The surface this nanobody covers is a patch of helix, strand and loop on a putative heme iron utilization protein from Hyphomicrobiales. It mixes hydrophobic side chains, exposed backbone and charges of both signs.

Target sequence: MTEKTDVLREMDDSAVRLIRRLMRSARHAVIATLEPQTGNPIATRIGVSTDHDGTPITLVSALAAHTPALLADPRCSLLVGELGKGDPLAYARMTISAKAKEVIKGSADHTRIEWRYLSHLPKSKLYVGLGDFRFFRLEPENTKLNGGFGRAYQLEAKEWLSLSPVNAELAAAEKNAVDHMNEDHADAIALYARYYAKLPDGKWRITGIDADGFDIADGDEVARIFFEKPLESAKDMHMTLVRMAGEARAGLEADQTSA

Starting nanobody: QVQLQESGGGLVQPGGSLRLSCTASESKLKLYAMGWYRQISGKERELVARIQVPRKRVDYSDSVKGRFTITRDNTKNTVYLQMNSLKRGDTAVYYCNAMFIDDDDILAIWGQGTQVTVSS

Computed backbone of the complex, before any changes:
């Protein structure tokens, strides 16, 4: 009893970082929902991205079992986890208890969420305009993280969500900043992938920026890169990314001379 | 594994017509939508025409409305694109696309592409 409580307390900051990494890196999840007529649990797969505060967002078809379920009862749970070889229970994963909220077509939220979702999951462009697809925010309440090897953490959503007072400002600036970096600064993005994400060279692009960091992708390969400190304004986006490119270049040069 | 068999296309003069055909191989997955996209040189791939199977809804891009007609053989997974009153701007590679949906998966399959050239 006491040892378990102490372990959870000691690991709170690392648990928050791991939850955020798992959530921001996820592009698919398992969702548990309730059948409308029976209340029986159903588990299905969904595509997933995140809003600026880290809330999961999804685009779902009326033909999928989870869609009528969420419309009838918004209670749901998400399973998000790392994949790997060997014992699957040794990998970090988390369960997020959430309530679904439909994103209303024609709203400013719909425009923002559609852009982010398609930036993170571009294959969804094929069906986003179909009339029976709709977006949901899956608003988290509680999270249970298994860090692997029996370590467990439980956090309220407010403890790990990126609840920044500038989220609306960042959201309004995001598309232009992402487009500018992708159009004009491919060399910088390559440096981010190599230095911060420790990934091989590729055709990396930025797919989203929030207060805590940014996301890159090369096809189906995705990575999350955190800022050293949260952004405090939309003005900070470009300058922070320029600074990080310089740091990456210097770090990679130092690595070459030390070999 | 689902495969698409495309046919049709070729060279035609402005004002002419062509008919494209695309057949999806049989699958345990339910066909959700099927249609055609095109890539004009130097541009991104864009929707031309699409049939949504469950709702029997047809979508056309504004640039082809009234000139192109998509139809489906209800007994097969086959769609046809009748392209009339062709213009030089319709020159592109035309890709058949089929979307299948399972309980929780959407699978999109692309054809190899068919060249349509409108030249006087």
């Amino acid at each position: 009893m006491t040892e378990k409580t102490d372990v959870l307390r000691e690991m709170d900051d690392s648990a928050v970082r791991l939850i955020r990494r798992l959530m921001r890196s996820a592009r698919h999840a398992v969702i548990a929902t309730l059948e409308p007529q029976t209340g029986n649990p159903i588990a299905t797969r969904i595509g997933v991205s995140t809003d600026h505060d880290g809330t999961p967002i999804t685009l779902v078809s009326a033909l999928a079992a989870h869609t009528p379920a969420l419309l009838a009862d918004p209670r749901c749970s998400l399973l998000v986890g790392e994949l790997g070889k060997g014992d699957p229970l040794a990998y970090a994963r988390m369960t997020i208890s959430a309530k679904a909220k439909e994103v209303i077509k024609g709203s400013a939220d719909h425009t923002r969420i559609e852009w982010r979702y398609l930036s993170h999951l571009p294959k969804s462009k094929l069906y986003v305009g179909l009339g029976d697809f709709r977006f949901f925010r899956l608003e988290p309440e509680n999270t249970k993280l298994n860090g692997g090897f029996g370590r467990a953490y439980q956090l309220e959503a407010k403890e790990w969500l990126s609840l920044s007072p500038v989220n609306a400002e960042l959201a309004a600036a995001e598309k232009n900043a992402v487009d500018h970096m992708n159009e004009d600064h491919a060399d910088a993005i390559a440096l981010y992938a190599r230095y911060y994400a420790k990934l091989p060279d590729g055709k990396w692009r930025i797919t989203g920026i929030d207060a805590d960091g940014f996301d890159i992708a090369d096809g189906d390969e995705v990575a999350r890169i955190f800022f050293e400190k949260p952004l405090e304004s939309a003005k900070d986006m470009h300058m922070t990314l320029v600074r990080m490119a310089g740091e990456a270049r210097a770090g990679l040069e130092a690595d070459q001379t030390s070999a | 594994q689902v495969q698409l068999q495309e046919s049709g296309g070729g060279l035609v003069q402005p004002g002419g017509s062509l008919r494209l055909s695309c057949t999806a191989s049989e699958s345990k997955l339910k066909l959700y939508a099927m249609g055609w996209y095109r890539q004009i040189s130097g541009k991104e791939r864009e929707l031309v025409a699409r049939i949504q199977v469950p709702r029997k809804r047809v979508d056309y891009s504004d640039s082809v409305k009234g000139r192109f007609t998509i139809t489906r053989d209800n007994t097969k997974n086959t769609v046809y694109l009748q392209m009339n009153s062709l213009k030089r701007g319709d020159t592109a590679v035309y890709y058949c696309n089929a979307m299948f949906i399972d309980d929780d998966d959407i699978l999109a399959i692309w054809g190899q592409g068919t060249q349509v050239t409108v030249s006087s």

All structures and binding effects here are model predictions and should not be taken as experimental findings. Residues are numbered sequentially along each chain, not by an antibody scheme. Each round makes substitutions in the parent, the best binder so far, and is judged against it.

We begin with I101V in CDR3. The starting binder has no reliable pose, so the contacts of its Ile101 are unknown. The variant is predicted to keep about the same affinity. Trimming a methyl group leaves the pose unresolved, and the parent stays.

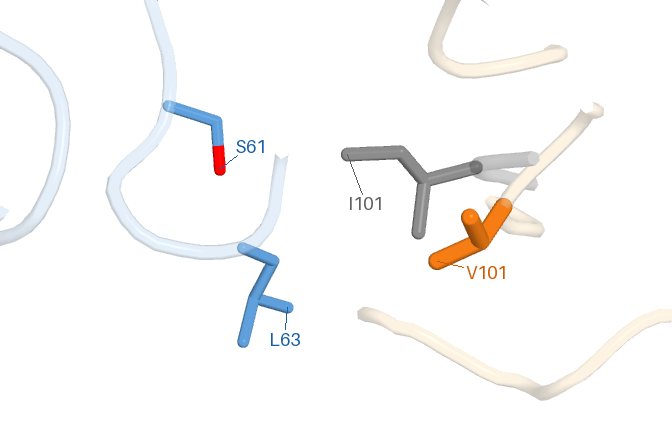
I101V near target Ser61 and Leu63, with the old side chain gray, the new one orange and target residues blue. These views use one predicted model apiece and draw its polar contacts as dashes; the discussion ignores those that don't recur across predictions.

Y32N/D103G changes CDR1 and CDR3, where neither old residue has known contacts. The pair leaves the nanobody an equally good binder in the model. Asn32 rests on target Leu63 and Gly103 finds no lasting partner. Neither is kept.

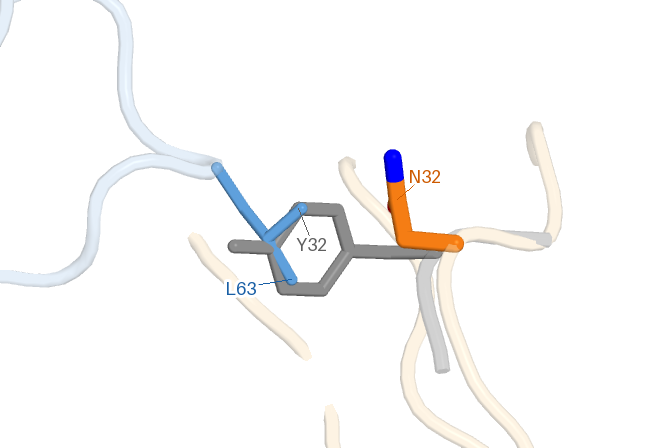
Y32N near target Leu63, with the old binder laid onto the new pose.

Y32I/P54F/D59V puts hydrophobic side chains at one CDR1 and two CDR2 positions, again with no known contacts. Calculations indicate that the set disfavors complex formation. With no dependable pose to explain why, it is dropped.

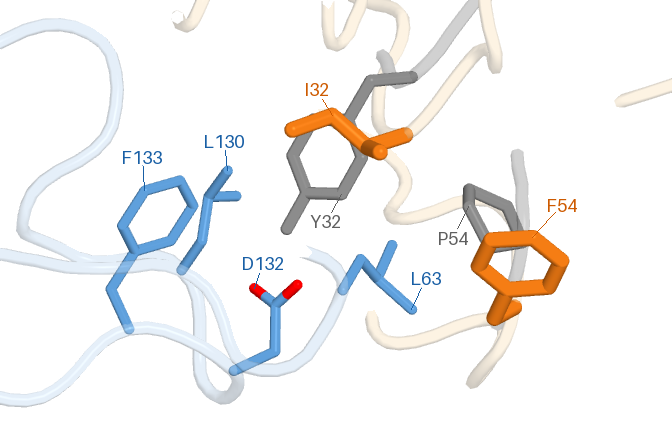
Y32I/P54F near target Leu63, Leu130, Asp132 and Phe133.

D59E/D105E lengthens two aspartates of the still unplaced parent, in CDR2 and CDR3. Benchmarked against that parent, the variant ranks higher for predicted binding. Glu105 packs against target Arg45 and forms a salt bridge with it, while Glu59 has no steady contact. The longer reach at 105 is the likelier cause, though it is not tested alone. Both carry forward.

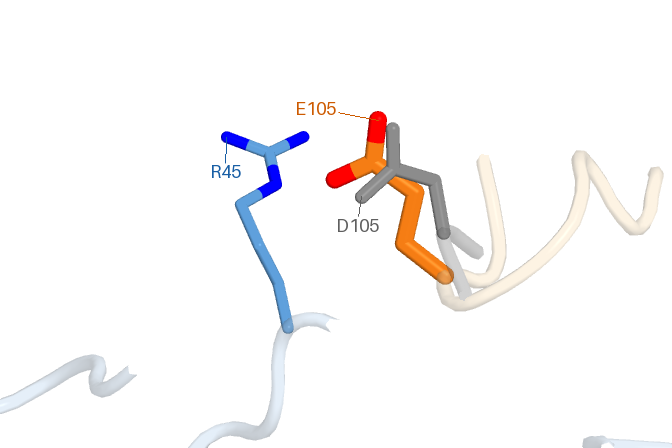
D105E beside target Arg45.

A108I enlarges a CDR3 alanine that only grazes target Leu126. Against the parent, modelled binding is stronger. Ile108 lies against both Leu126 and Tyr127 on a target helix, probably burying hydrophobic surface that alanine could not reach. This variant becomes the parent.

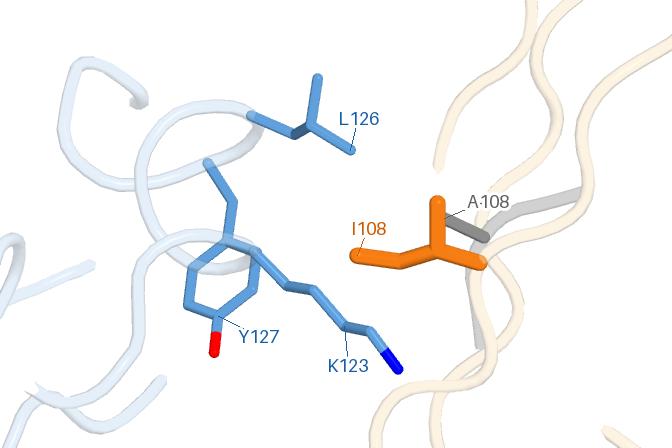
A108I beside target Lys123, Leu126 and Tyr127.

E59V/D103L replaces two acids: Glu59 brushes target Leu130, and Asp103 rests on target Ala65. For the binder carrying this pair, predicted association is disfavored relative to the parent. Neither new side chain holds a contact, although framework Tyr37 gains a hydrogen bond to the backbone of target Leu126. Hydrophobic groups with nothing to cover probably offer little, and the pair is discarded.

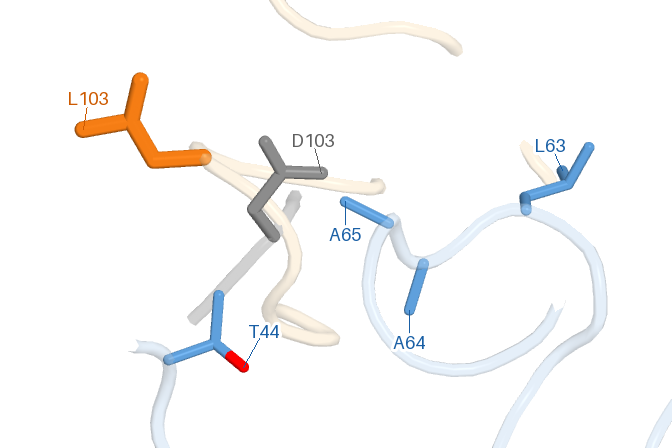
D103L near target Thr44, Leu63, Ala64 and Ala65.

Next is Y32Q/N97K. Tyr32 packs against target Leu63, Leu130, Asp132 and Phe133 and hydrogen bonds to Asp132, while Asn97 in CDR3 has no regular partner. The variant loses predicted affinity. Gln32 keeps the hydrogen bond but gives up Phe133, and Lys97 hardly reaches target Leu126. Binder Tyr37, Arg50 and Met99 all lose their hold on Leu126, which may outweigh new contacts from binder Lys30 and Gln52. The parent stands.

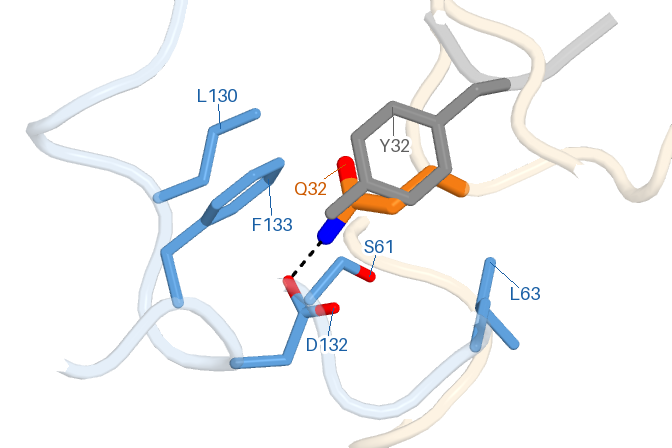
Y32Q near target Ser61, Leu63, Leu130, Asp132 and Phe133.

Y32W/I108R changes that same tyrosine along with the isoleucine covering target Leu126 and Tyr127. It leaves the nanobody a far weaker binder by prediction, and no reliable pose remains. Tryptophan may crowd its site, or arginine may bring charge onto a hydrophobic patch. The round cannot separate these explanations, and both substitutions are dropped.

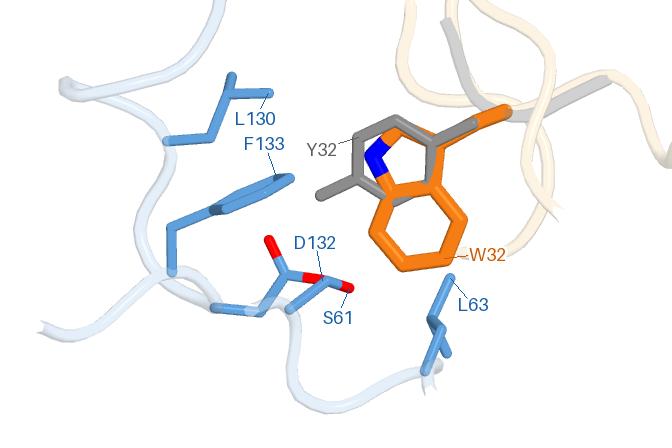
Y32W near target Ser61, Leu63, Leu130, Asp132 and Phe133, with the variant laid onto the parent's pose.

I106H alters a CDR3 residue that sits against target Tyr127 and Phe133. The calculations indicate that it disfavors the complex. His106 keeps Tyr127 but loses Phe133, suggesting that the flat, polar ring fits these aromatics less well than a branched aliphatic chain. Ile106 stays.

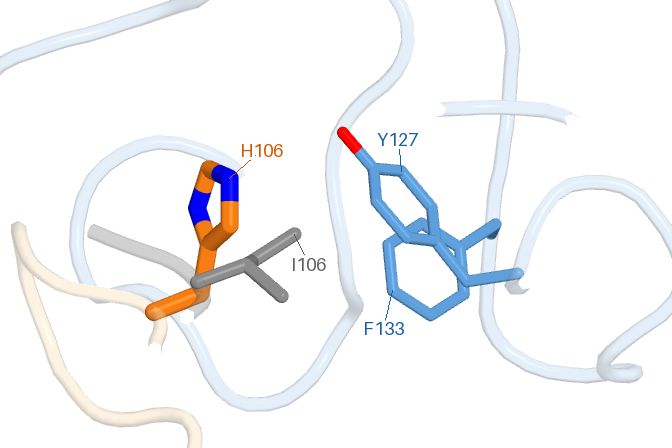
I106H beside target Tyr127 and Phe133.

Y32L/P54I replaces Tyr32, with its broad packing and hydrogen bond to target Asp132, and Pro54, which just skims target Leu63. Compared with the parent, the variant ranks higher for computed binding. Leu32 contacts Leu63 and Phe133, and Ile54 also settles on Leu63. Binder Ala33 gains target Leu130, and binder Arg55 packs on target Gly131 and hydrogen bonds to its backbone, while binder Asp104 leaves target Arg45. Closer hydrophobic packing may more than repay tyrosine's lost hydrogen bond. Both are adopted.

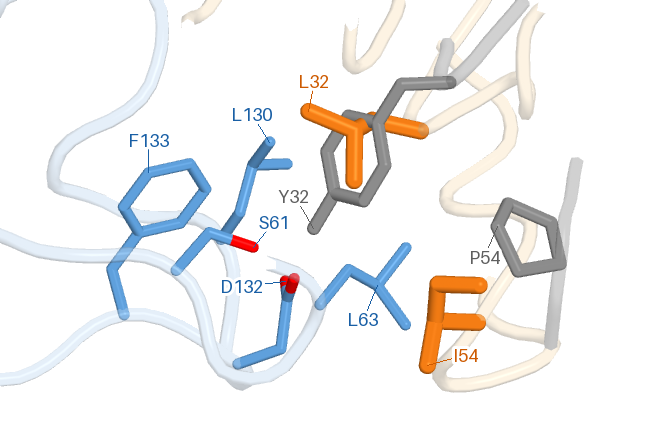
Y32L/P54I near target Ser61, Leu63, Leu130, Asp132 and Phe133.

Q52D/R55I changes CDR2, where Gln52 lies on target Leu130 and Arg55 holds target Gly131. Predicted binding is stronger than the parent's. Asp52 keeps Leu130 and takes over hydrogen bonding to the Gly131 backbone, Ile55 packs against Gly131, and binder Arg57 gains a hydrogen bond to the backbone of target Gly129. This fit to the loop apparently offsets placing Asp52 near the like charge of target Asp132. The pair joins the parent.

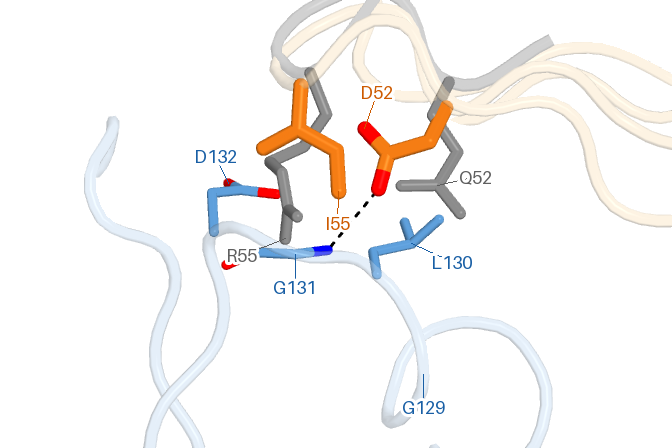
Q52D/R55I beside target Gly129, Leu130, Gly131 and Asp132.

K30I/I55R replaces CDR1 Lys30, which rests on target Leu63, and restores arginine where Ile55 covers target Gly131. With this pair, modelled association is less favorable than for the parent. Ile30 scarcely meets Leu63, and Arg55 packs on Gly131 without its former hydrogen bond. Binder Leu32 also loses Leu63, and binder Arg57 its bond to target Gly129. These losses plausibly outweigh gains by binder Ile101 and Asp104, so the parent is retained.

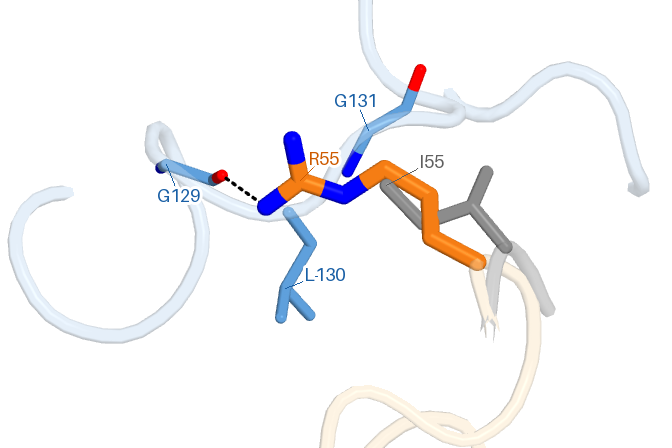
I55R beside target Gly129, Leu130 and Gly131.

D52G removes the side chain that packs on target Leu130 and bonds to the Gly131 backbone, but also sits near target Asp132. The variant is predicted to lose a great deal of affinity. Gly52 makes no hydrogen bond and only glances off Leu130, though binder Ile55 now reaches Asp132. Aspartate's contacts seem worth much more than any repulsion costs, and glycine may also loosen CDR2. Asp52 stays.

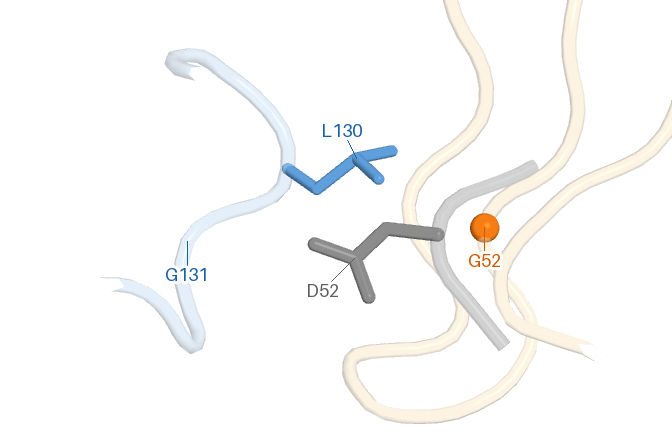
D52G beside target Leu130 and Gly131.

In I54R/M99V/L107Q, Ile54 starts against target Leu63 and Asp132, CDR3 Met99 against target Leu126 and Tyr127, and CDR3 Leu107 without a stable contact. The trio leaves the nanobody a stronger predicted binder. Arg54 keeps both partners and adds a salt bridge to Asp132, while binder Asp52 is no longer close to that charge. Val99 shifts to target Leu130, and Gln107 stays free. Binder Leu32 gains Asp132, and binder Ile101 gains target Ser61 and Ala64. The charge pairing is an appealing explanation, but no substitution is isolated. All three carry forward.

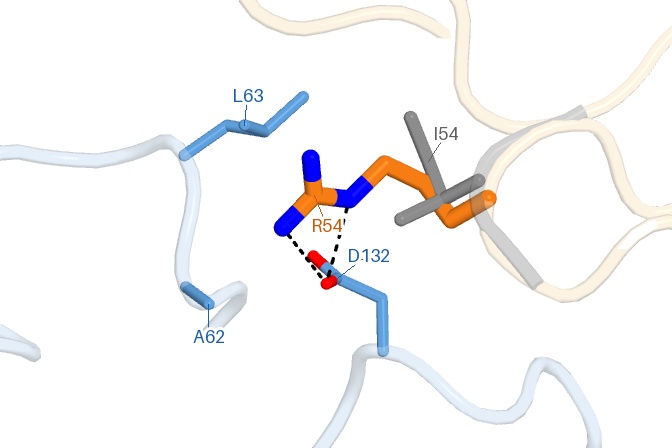
I54R beside target Ala62, Leu63 and Asp132.

D104I/I106Y changes CDR3. Asp104 packs against target Thr44, Ala64 and Ala65 and hydrogen bonds to the Ala65 backbone, while Ile106 contacts target Tyr127 and Phe133. Calculations indicate that the pair strongly disfavors complex formation. Ile104 retains only Thr44. Tyr106 keeps both aromatics, adds target Val60 and Ser61, and bonds to the Ser61 backbone. However, binder Leu32, Ile101 and Glu105 lose packing on target Asp132, Ser61 and Arg45, respectively. The lost anchor at 104, displacement by the bulky tyrosine, or both could be responsible. Neither is kept.

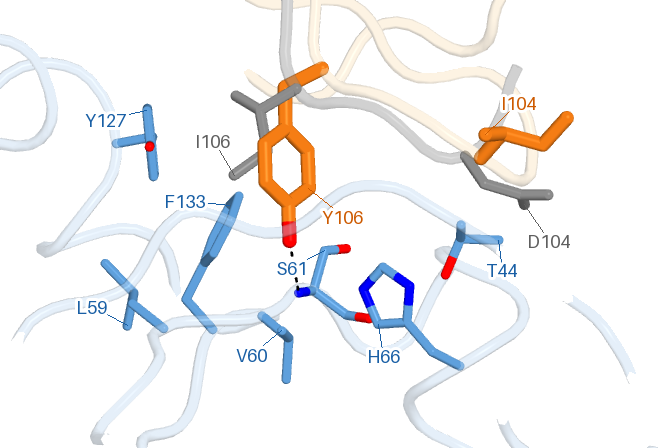
D104I/I106Y near target Thr44, Leu59, Val60, Ser61, His66, Tyr127 and Phe133.

The best design overall is therefore the I54R/M99V/L107Q variant, which differs from the start by Y32L/Q52D/P54R/R55I/D59E/M99V/D105E/L107Q/A108I. It has a confidently modelled interface and far better predicted binding than the start.

Final nanobody: QVQLQESGGGLVQPGGSLRLSCTASESKLKLLAMGWYRQISGKERELVARIDVRIKRVEYSDSVKGRFTITRDNTKNTVYLQMNSLKRGDTAVYYCNAVFIDDDEIQIIWGQGTQVTVSS

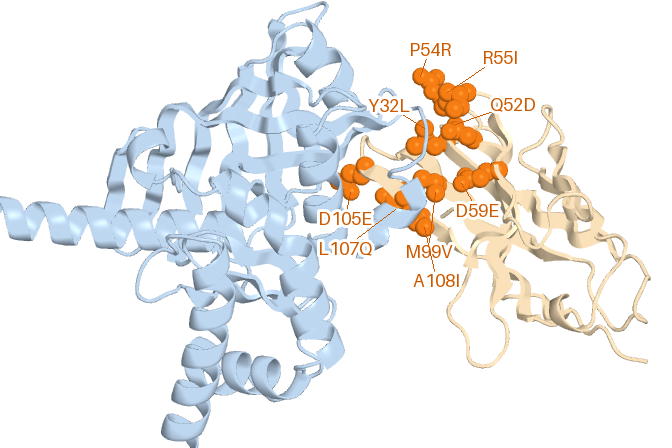
The final complex, with the target pale blue, the binder pale orange and side chains that differ from the start as orange spheres.

For this target, the predictions favor hydrophobic cover for Leu63, Leu126, Tyr127, Leu130 and Phe133. Binder Ile106 and Ile108 have direct support from single substitutions. Leu32, Ala33, Val99, Ile101 and framework Tyr37 and Trp110 complete that cover, with Ile55 against target Gly131.

The predictions also favor polar groups that meet exposed target backbone: binder Asp52 at Gly131 above all, along with Arg50 at Leu126 and Asp104 at Ala65. Opposite charges suit the target's charged residues, with binder Glu105 facing Arg45 and binder Arg54 facing Asp132, although both arrive with other changes.

They argue against glycine at binder position 52, alanine at 108 and histidine at 106. Evidence from combined substitutions also cautions against tryptophan at 32, arginine at 108, tyrosine at 106, and hydrophobic replacements for the acids at 59, 103 and 104.